Q: Which surface does the binder cover? The target is a DUF6756 family protein from Pseudomonas, and the binder is a 90-residue minibinder.

Target sequence: MQSNKTGTAVEFKGAGGSKIAYDAPHTDMDPKSGHDKPHIAWQTAGKRQKNEINVDVVIEGTLHTLALSTPIALIKSEEEMNTNNLSLVDELSLAFSKQHLPCKEPENKDTILSKIKSTFVKGNPRAWWLSFSKTPIIQVFDDNSGHLHLSELAPANTKDIWLIVDEDNESKLIFSAPLEKVPNILEDCRYFEYYIVNKELTWILAENDHGDLLFSEKLDK

Starting binder: QSNKIYMRIDLKGEDFERMSEKQKIKLVRRTVEETLFELKYRMPGLLTERQREMVDQARRGYDDEITYDPETKTWNVVLTPLPGGRRRRR

The predicted pose of the binder on its target:
């Protein structure tokens, strides 16, 4: 967490940016020019989008203002959606084949997925990344290049991992792959939310539908 | 004081104008979840301890009341945390 100052202290980050908006409970008279900023809602860099989702939240009488990125899947063109006739499984099969990897889910897939969820996820969220048990490290990529930076966030010398594909937040696919080949696999597929977990189940990496990378670990013990 | 959380959501842009009402309600519900995520993980220093507790409670489960305001062209959401913190099935 970075330090903030009363009503005027704002941190801007150039590394992918996150969207932070506040309406501090301080008296923020709306100074014309000097005082001078009526809003501090747009004070950290976020993912650039043609469309915006703006949220005013009132909690216990205090107003907070946020701007959220538009989900990537929502902004895909109707033409792009209509011309993609391959199923997700077919896209994955082709992408894995190009990397000389078998595209086969493990026989005990449900057990593995259940153990991963119980290890890293609290509650029953719509998407796992919304509710990691350990506070995630979040890195924003405003050009959707997060998949090219996986080895920078994953622990050094990571080899085979579980790649978990979650396009619709209803059912998941899971495959074994070397981490080093995952960027090329993802480049050959439609955009989807995915998770990467080491086989020992000690850490998890995700890309959400906003292009953010999230890294979390199992809780100590 | 009330344990309710109020949201006004403005979907600005051409891509939202093409969406059906059903699609917009789904997006509004998704936006609620992601707003609670932002409050929890990106903005917790802006919240009092009580407000953080309210966000944590809502993240465990809530009822939502969603209405559209045609005058402002915004979606109004009222979140009521469920007893025991369980999410309602949708």
């Amino acid at each position: 967490m970075q330090s903030n100052k009363t009503g005027t202290a704002v941190e801007f980050k150039g590394a992918g940016g996150s969207k932070i908006a506040y309406d501090a409970p301080h008296t923020d008279m709306d100074p014309k020019s000097g005082h001078d900023k009526p809003h501090i809602a747009w004070q950290t860099a976020g993912k650039r989008q043609k469309n915006e989702i703006n949220v005013d939240v009132v909690i216990e009488g205090t107003l907070h203002t946020l701007a959220l990125s538009t989900p990537i899947a929502l902004i895909k063109s109707e033409e792009e959606m209509n011309t993609n006739n391959l199923s997700l499984v077919d896209e994955l099969s082709l992408a894995f084949s190009k990397q000389h990897l078998p595209c086969k889910e493990p026989e005990n897939k449900d057990t593995i997925l259940s153990k991963i969820k119980s290890t890293f996820v609290k509650g029953n969220p719509r998407a796992w990344w919304l509710s990691f048990s350990k506070t995630p490290i979040i890195q924003v990529f405003d050009d959707n290049s997060g998949h090219l930076h996986l080895s920078e966030l994953a622990p050094a010398n990571t080899k085979d991992i579980w790649l978990i594909v979650d396009e619709d937040n209803e059912s998941k696919l899971i495959f074994s792959a070397p981490l080093e080949k995952v960027p090329n696999i993802l480049e050959d597929c439609r955009y989807f939310e995915y998770y990467i977990v080491n086989k020992e189940l000690t850490w998890i990496l995700a890309e959400n539908d906003h292009g953010d990378l999230l890294f979390s670990e199992k809780l100590d013990k | 004081q009330s344990n309710k959380i109020y949201m006004r959501i403005d979907l600005k842009g051409e891509d939202f104008e093409r969406m059906s009402e059903k699609q917009k309600i789904k997006l509004v519900r998704r936006t609620v979840e992601e707003t609670l995520f932002e409050l929890k993980y990106r903005m917790p220093g802006l919240l009092t301890e009580r407000q953080r507790e309210m966000v944590d409670q809502a993240r465990r489960g809530y009822d939502d009341e969603i209405t559209y305001d045609p005058e402002t062209k915004t979606w109004n959401v009222v979140l009521t945390p469920l007893p025991g913190g369980r999410r309602r099935r949708r």

A: The binder's first strand pairs with the target's strand around N54 to V58. Its second helix lies across target L66, L68, W129 and L130, beside charged R126, D209 and D212. All structures and effects here are computed predictions, not measurements. Each step is compared with the incumbent, the best design so far.

Q: What does D64E, in the binder's second strand, do?

A: It is predicted to improve binding and becomes the incumbent. Neither residue holds a steady target contact. Binder R8 gains a salt bridge with target D56, so the benefit may be indirect.

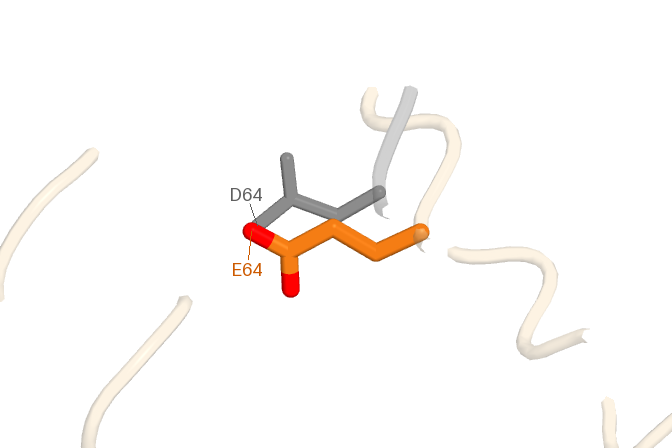
D64E, with no target residue near enough to draw; close-ups show old side chains gray, new ones orange and target residues blue. In every panel, a dashed line is a polar contact in that particular model; a bond that most other predictions lack is treated as absent in the text.

Q: And E34G, in the second helix?

A: Predicted binding is far weaker. The glutamate forms a salt bridge with target R126, touches W129 and hydrogen-bonds to H210. With glycine, the binder cannot be placed reliably, perhaps because the side chain is gone and the helix is more flexible.

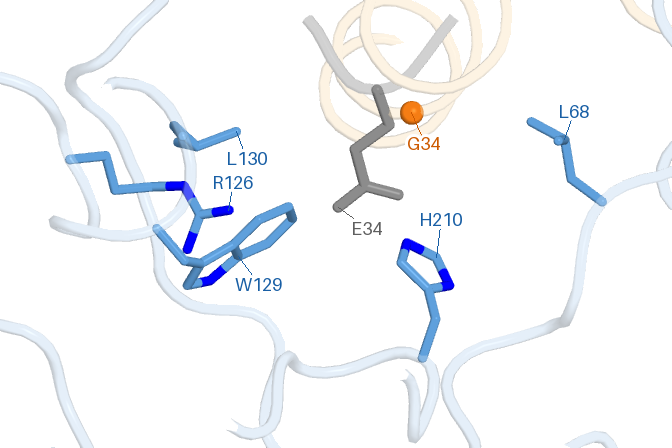
E34G with target R126, W129 and H210.

Q: What about I9Q, in the first strand?

A: It ranks lower. Both residues touch target V55, but the binder moves, losing the R8 salt bridge and backbone pairing between its K12 and target E52. A polar amide probably suits this hydrophobic neighbor poorly.

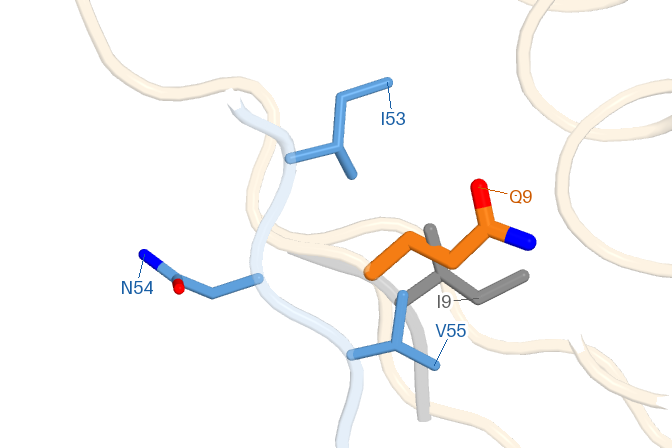
I9Q with target I53, N54 and V55.

Q: How does R30A, in the second helix, fare?

A: It is predicted to impair binding severely. Arginine lies against target P71 and R126 and forms a salt bridge with D209. Alanine only grazes L74 in a shifted complex, suggesting that arginine's reach and charge help position the helix.

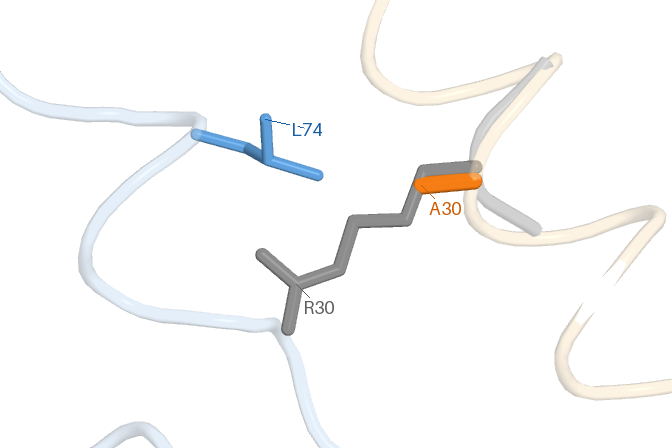
R30A with target L74, the old binder overlaid on the new pose.

Q: What happens with F16Y, in the first helix?

A: Predicted binding is stronger, and Y16 is carried forward. The ring keeps target I53 and T70, trades N51 and E52 for L74, and adds a hydrogen bond to T70. That bond and the new packing may outweigh a few contacts lost elsewhere.

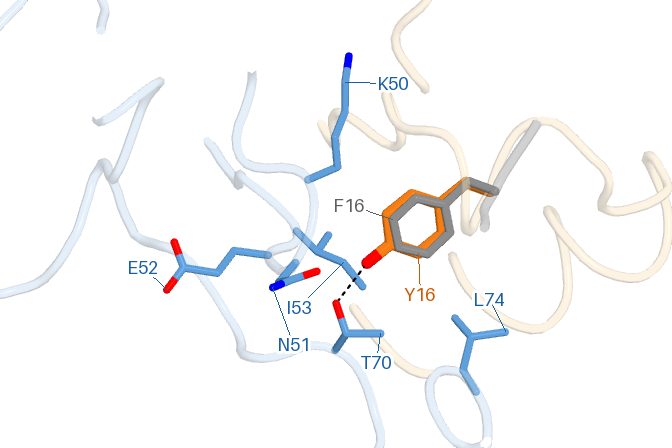
F16Y with target N51, I53, T70 and L74.

Q: And T35A, in the second helix?

A: This ranks lower. Threonine rests against target L66, while alanine only skims V55, L66 and L68. It seems too small for this hydrophobic patch, even though binder L39 gains contacts there.

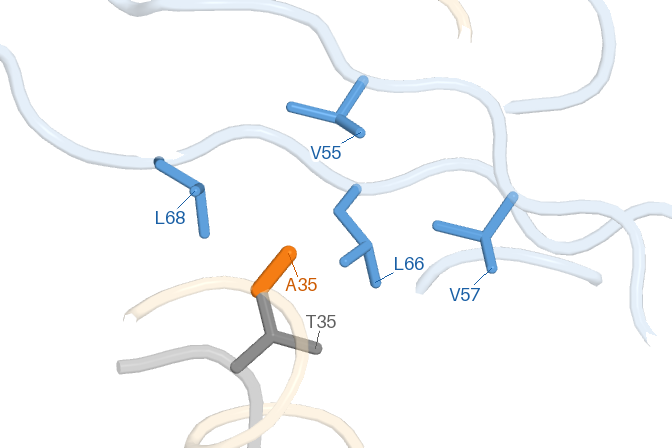
T35A with target V55, L66 and L68.

Q: What does Y16H do?

A: Predicted binding is much weaker. Histidine keeps the hydrogen bond to target T70 and touches N51, but loses I53 and L74. The bond alone is evidently insufficient, and a larger, more hydrophobic ring probably fits better.

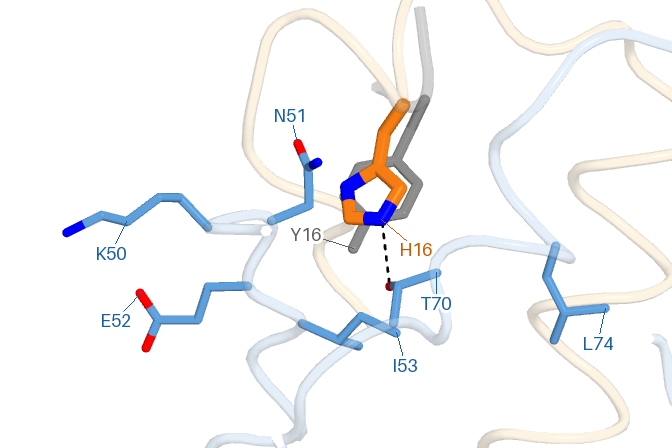
Y16H with target N51, I53, T70 and L74.

Q: What about T31I, in the second helix?

A: It is predicted to impair binding. Threonine lightly brushes target I53, V55 and L68. Isoleucine meets I53 more firmly, but the binder shifts and its L27 loses I53, so the extra bulk may crowd the site.

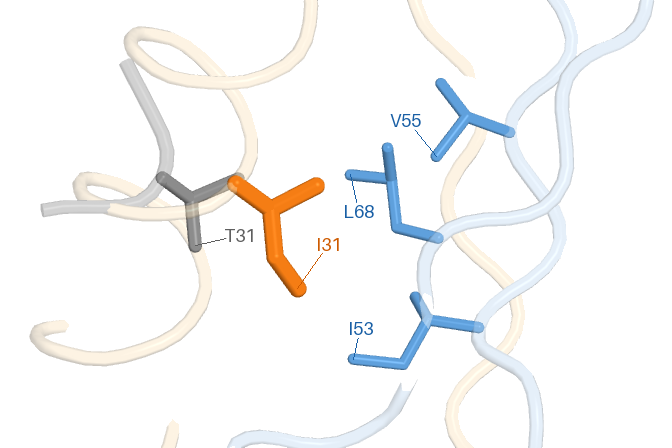
T31I with target I53, V55 and L68.

Q: And E33D, on the same helix?

A: It ranks higher and joins the incumbent. Aspartate keeps the salt bridge with target R126 and trades packing against that arginine for L130. The binder moves, and its Y16 leaves target L74. The shorter acid may let the helix sit more snugly.

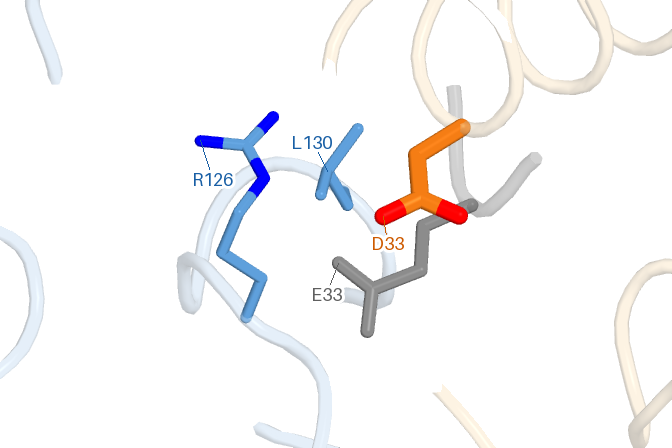
E33D with target R126 and L130.

Q: How does M43F fare, at that helix's end?

A: Predicted binding is weaker. Both side chains touch target L66, and the binder shifts. The contacts don't explain the result, though a rigid ring may adapt less easily than methionine.

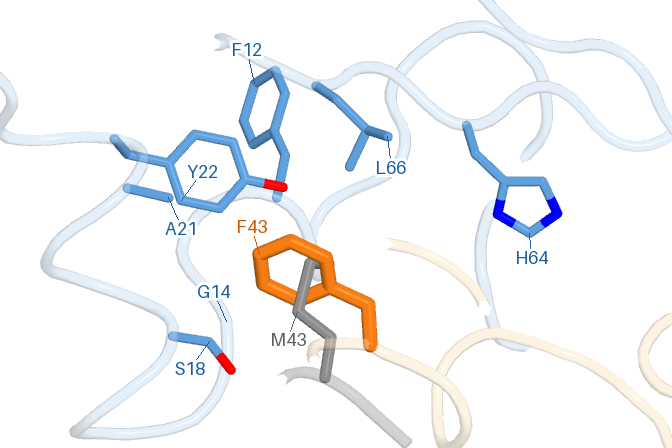
M43F with target H64 and L66.

Q: What about the charge reversal E38K, in the second helix?

A: The substitution is predicted to improve binding and is kept. Lysine preserves packing against target L66 and L68 while removing a negative charge near D212, which probably relieves repulsion. As the binder shifts, its R29 reaches target R126, its Y16 leaves T70 and its R30 leaves P71.

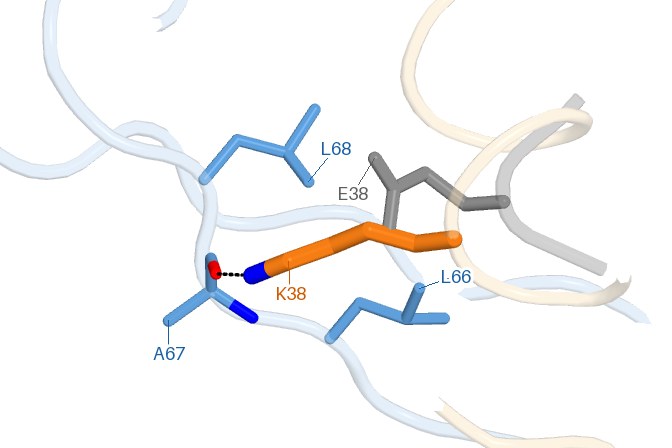
E38K with target L66 and L68.

Q: What does E34L do?

A: Predicted binding is about the same, so E34 stays. Glutamate now touches target L68 and H210 and hydrogen-bonds to N208, but sits near negative D212. Leucine, in a shifted pose, meets W129, D209 and H210. Taken with the glycine result, this suggests that bulk or helix stability matters more than charge here.

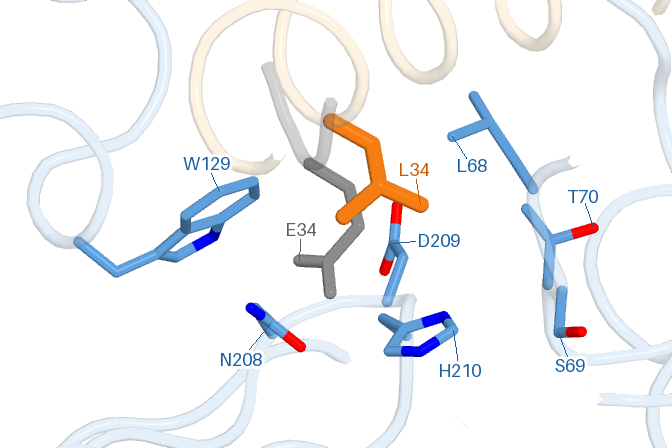
E34L with target W129, N208, D209 and H210.

Q: And L36M, on the same helix?

A: It ranks lower. Leucine sits against target L130, whereas methionine hardly meets it and the binder moves. Leucine's branched shape probably fits better.

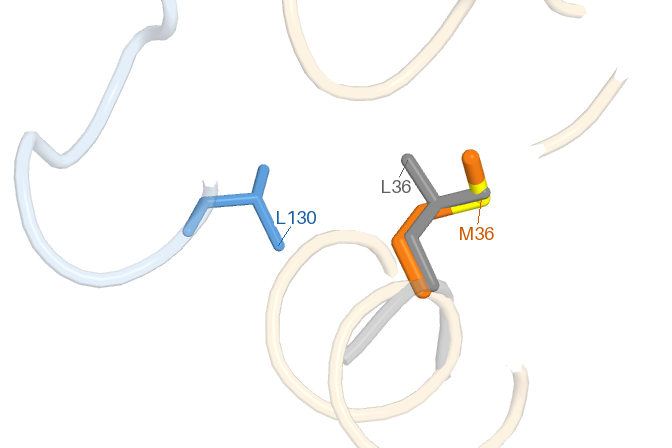
L36M with target L130, the old binder overlaid on the new pose.

Q: What about I5V, in the first strand?

A: The rank is essentially unchanged, and I5 remains. Isoleucine contacts target I59, while valine only grazes V57, V58 and I59. This packing at the strand's end seems to contribute little.

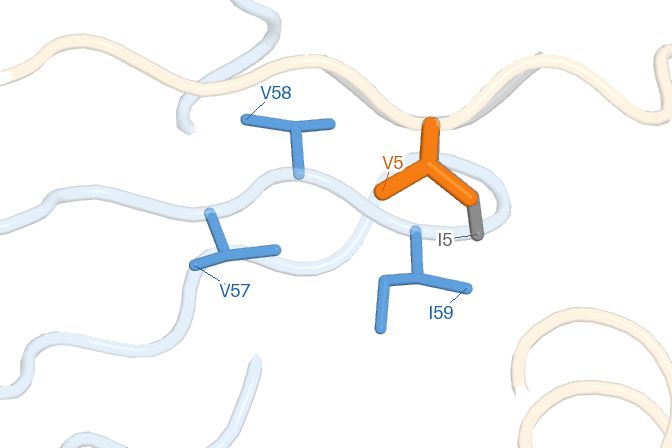
I5V with target V57, V58 and I59, the old binder overlaid on the new pose.

Q: How does F37L, in the second helix, fare?

A: It is predicted to impair binding greatly. Phenylalanine nestles among target W129, I138, D212 and L214, and with leucine no reliable arrangement emerges. The broad aromatic ring appears to be an anchor that a smaller hydrophobic group cannot replace.

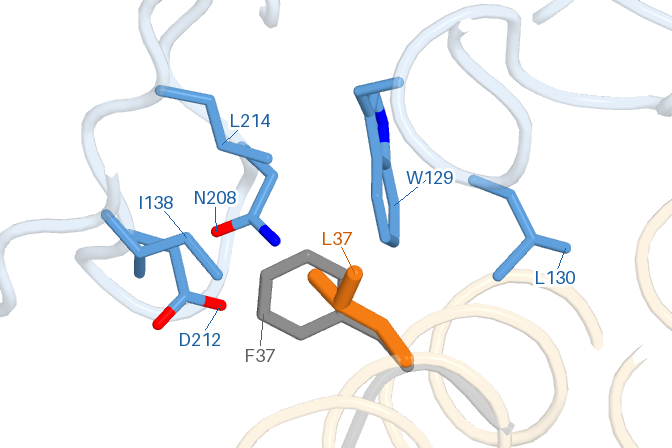
F37L with target W129, I138, D212 and L214, the variant overlaid on the earlier design's pose.

Q: And G61V, in the loop after the third helix?

A: Predicted binding is weaker. Glycine just brushes target N124, and valine has no steady contact. That explains little; the loop may need a backbone shape that glycine adopts more easily.

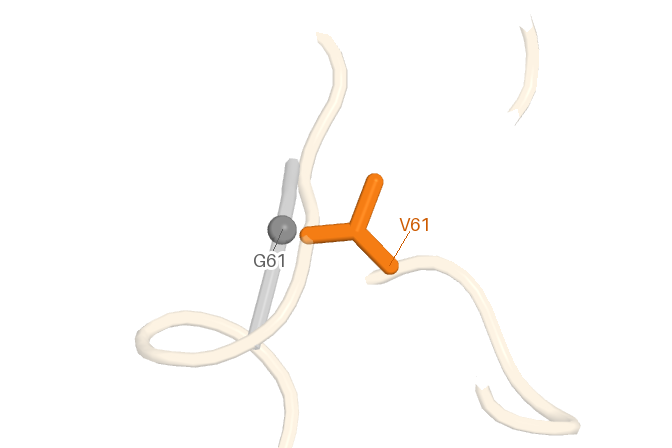
G61V, the old binder overlaid on the new pose, with no target residue near enough to draw.

Q: What does R42M, in the second helix, do?

A: It ranks lower. Arginine's salt bridge with target D212 gives way to methionine's contact with I138. The charge pair seems worth more than the added packing.

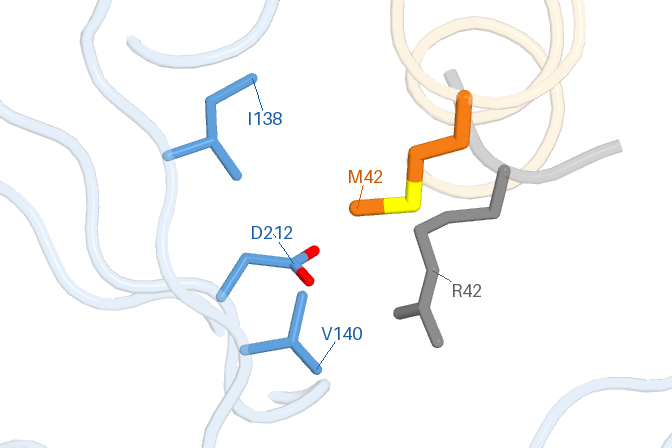
R42M with target I138 and D212.

Q: And R29I, on the same helix?

A: This is predicted to impair binding. Arginine lies along target R126 and makes a hydrogen bond involving the backbone, despite their like charges. Isoleucine keeps the packing but loses the bond, which may account for the drop.

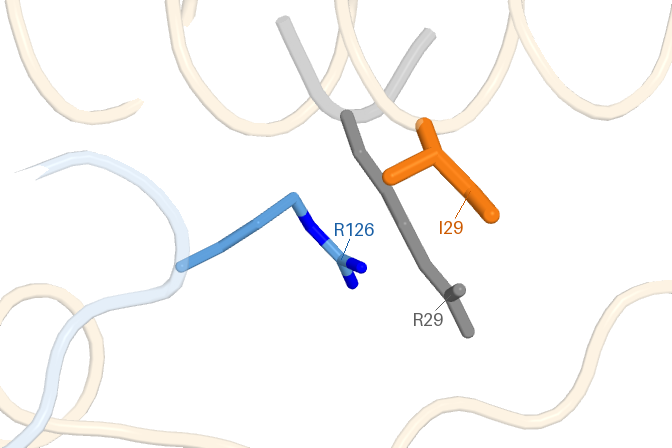
R29I with target R126.

Q: Which design is best overall?

A: The one carrying D64E, F16Y, E33D and E38K. It ranks far higher than the start, with a confidently predicted interface. In it, binder E64 forms a salt bridge with target R126, while Y16 no longer holds a steady target contact.

Final binder: QSNKIYMRIDLKGEDYERMSEKQKIKLVRRTVDETLFKLKYRMPGLLTERQREMVDQARRGYDEEITYDPETKTWNVVLTPLPGGRRRRR

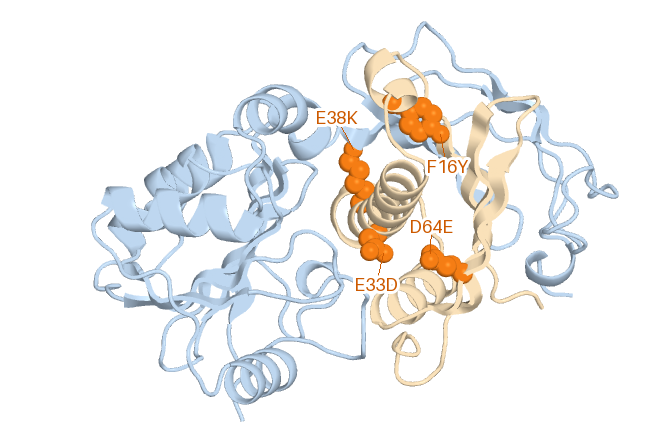
The final complex, with the target pale blue, the binder pale orange and side chains that differ from the start as orange spheres.

Q: What does this target want from a binder?

A: The predictions favor a strand paired with target N54 to V58, with hydrophobic I9 against V55, and a closely fitted helix. On that helix, they favor aromatic F37 beside target W129 and L214, leucine at 36 against L130, and threonine at 31 and 35. Charge is best matched locally: binder R30 to target D209, R42 to D212 and D33 to R126, with lysine over glutamate at 38.

Binder position 34 accepts glutamate or leucine, 16 prefers tyrosine, and R29 and G61 are best retained. The predictions disfavor shrinking 30 or 35 to alanine, glycine at 34, leucine at 37, histidine at 16, a polar amide at 9 and extra bulk at 31 or 43.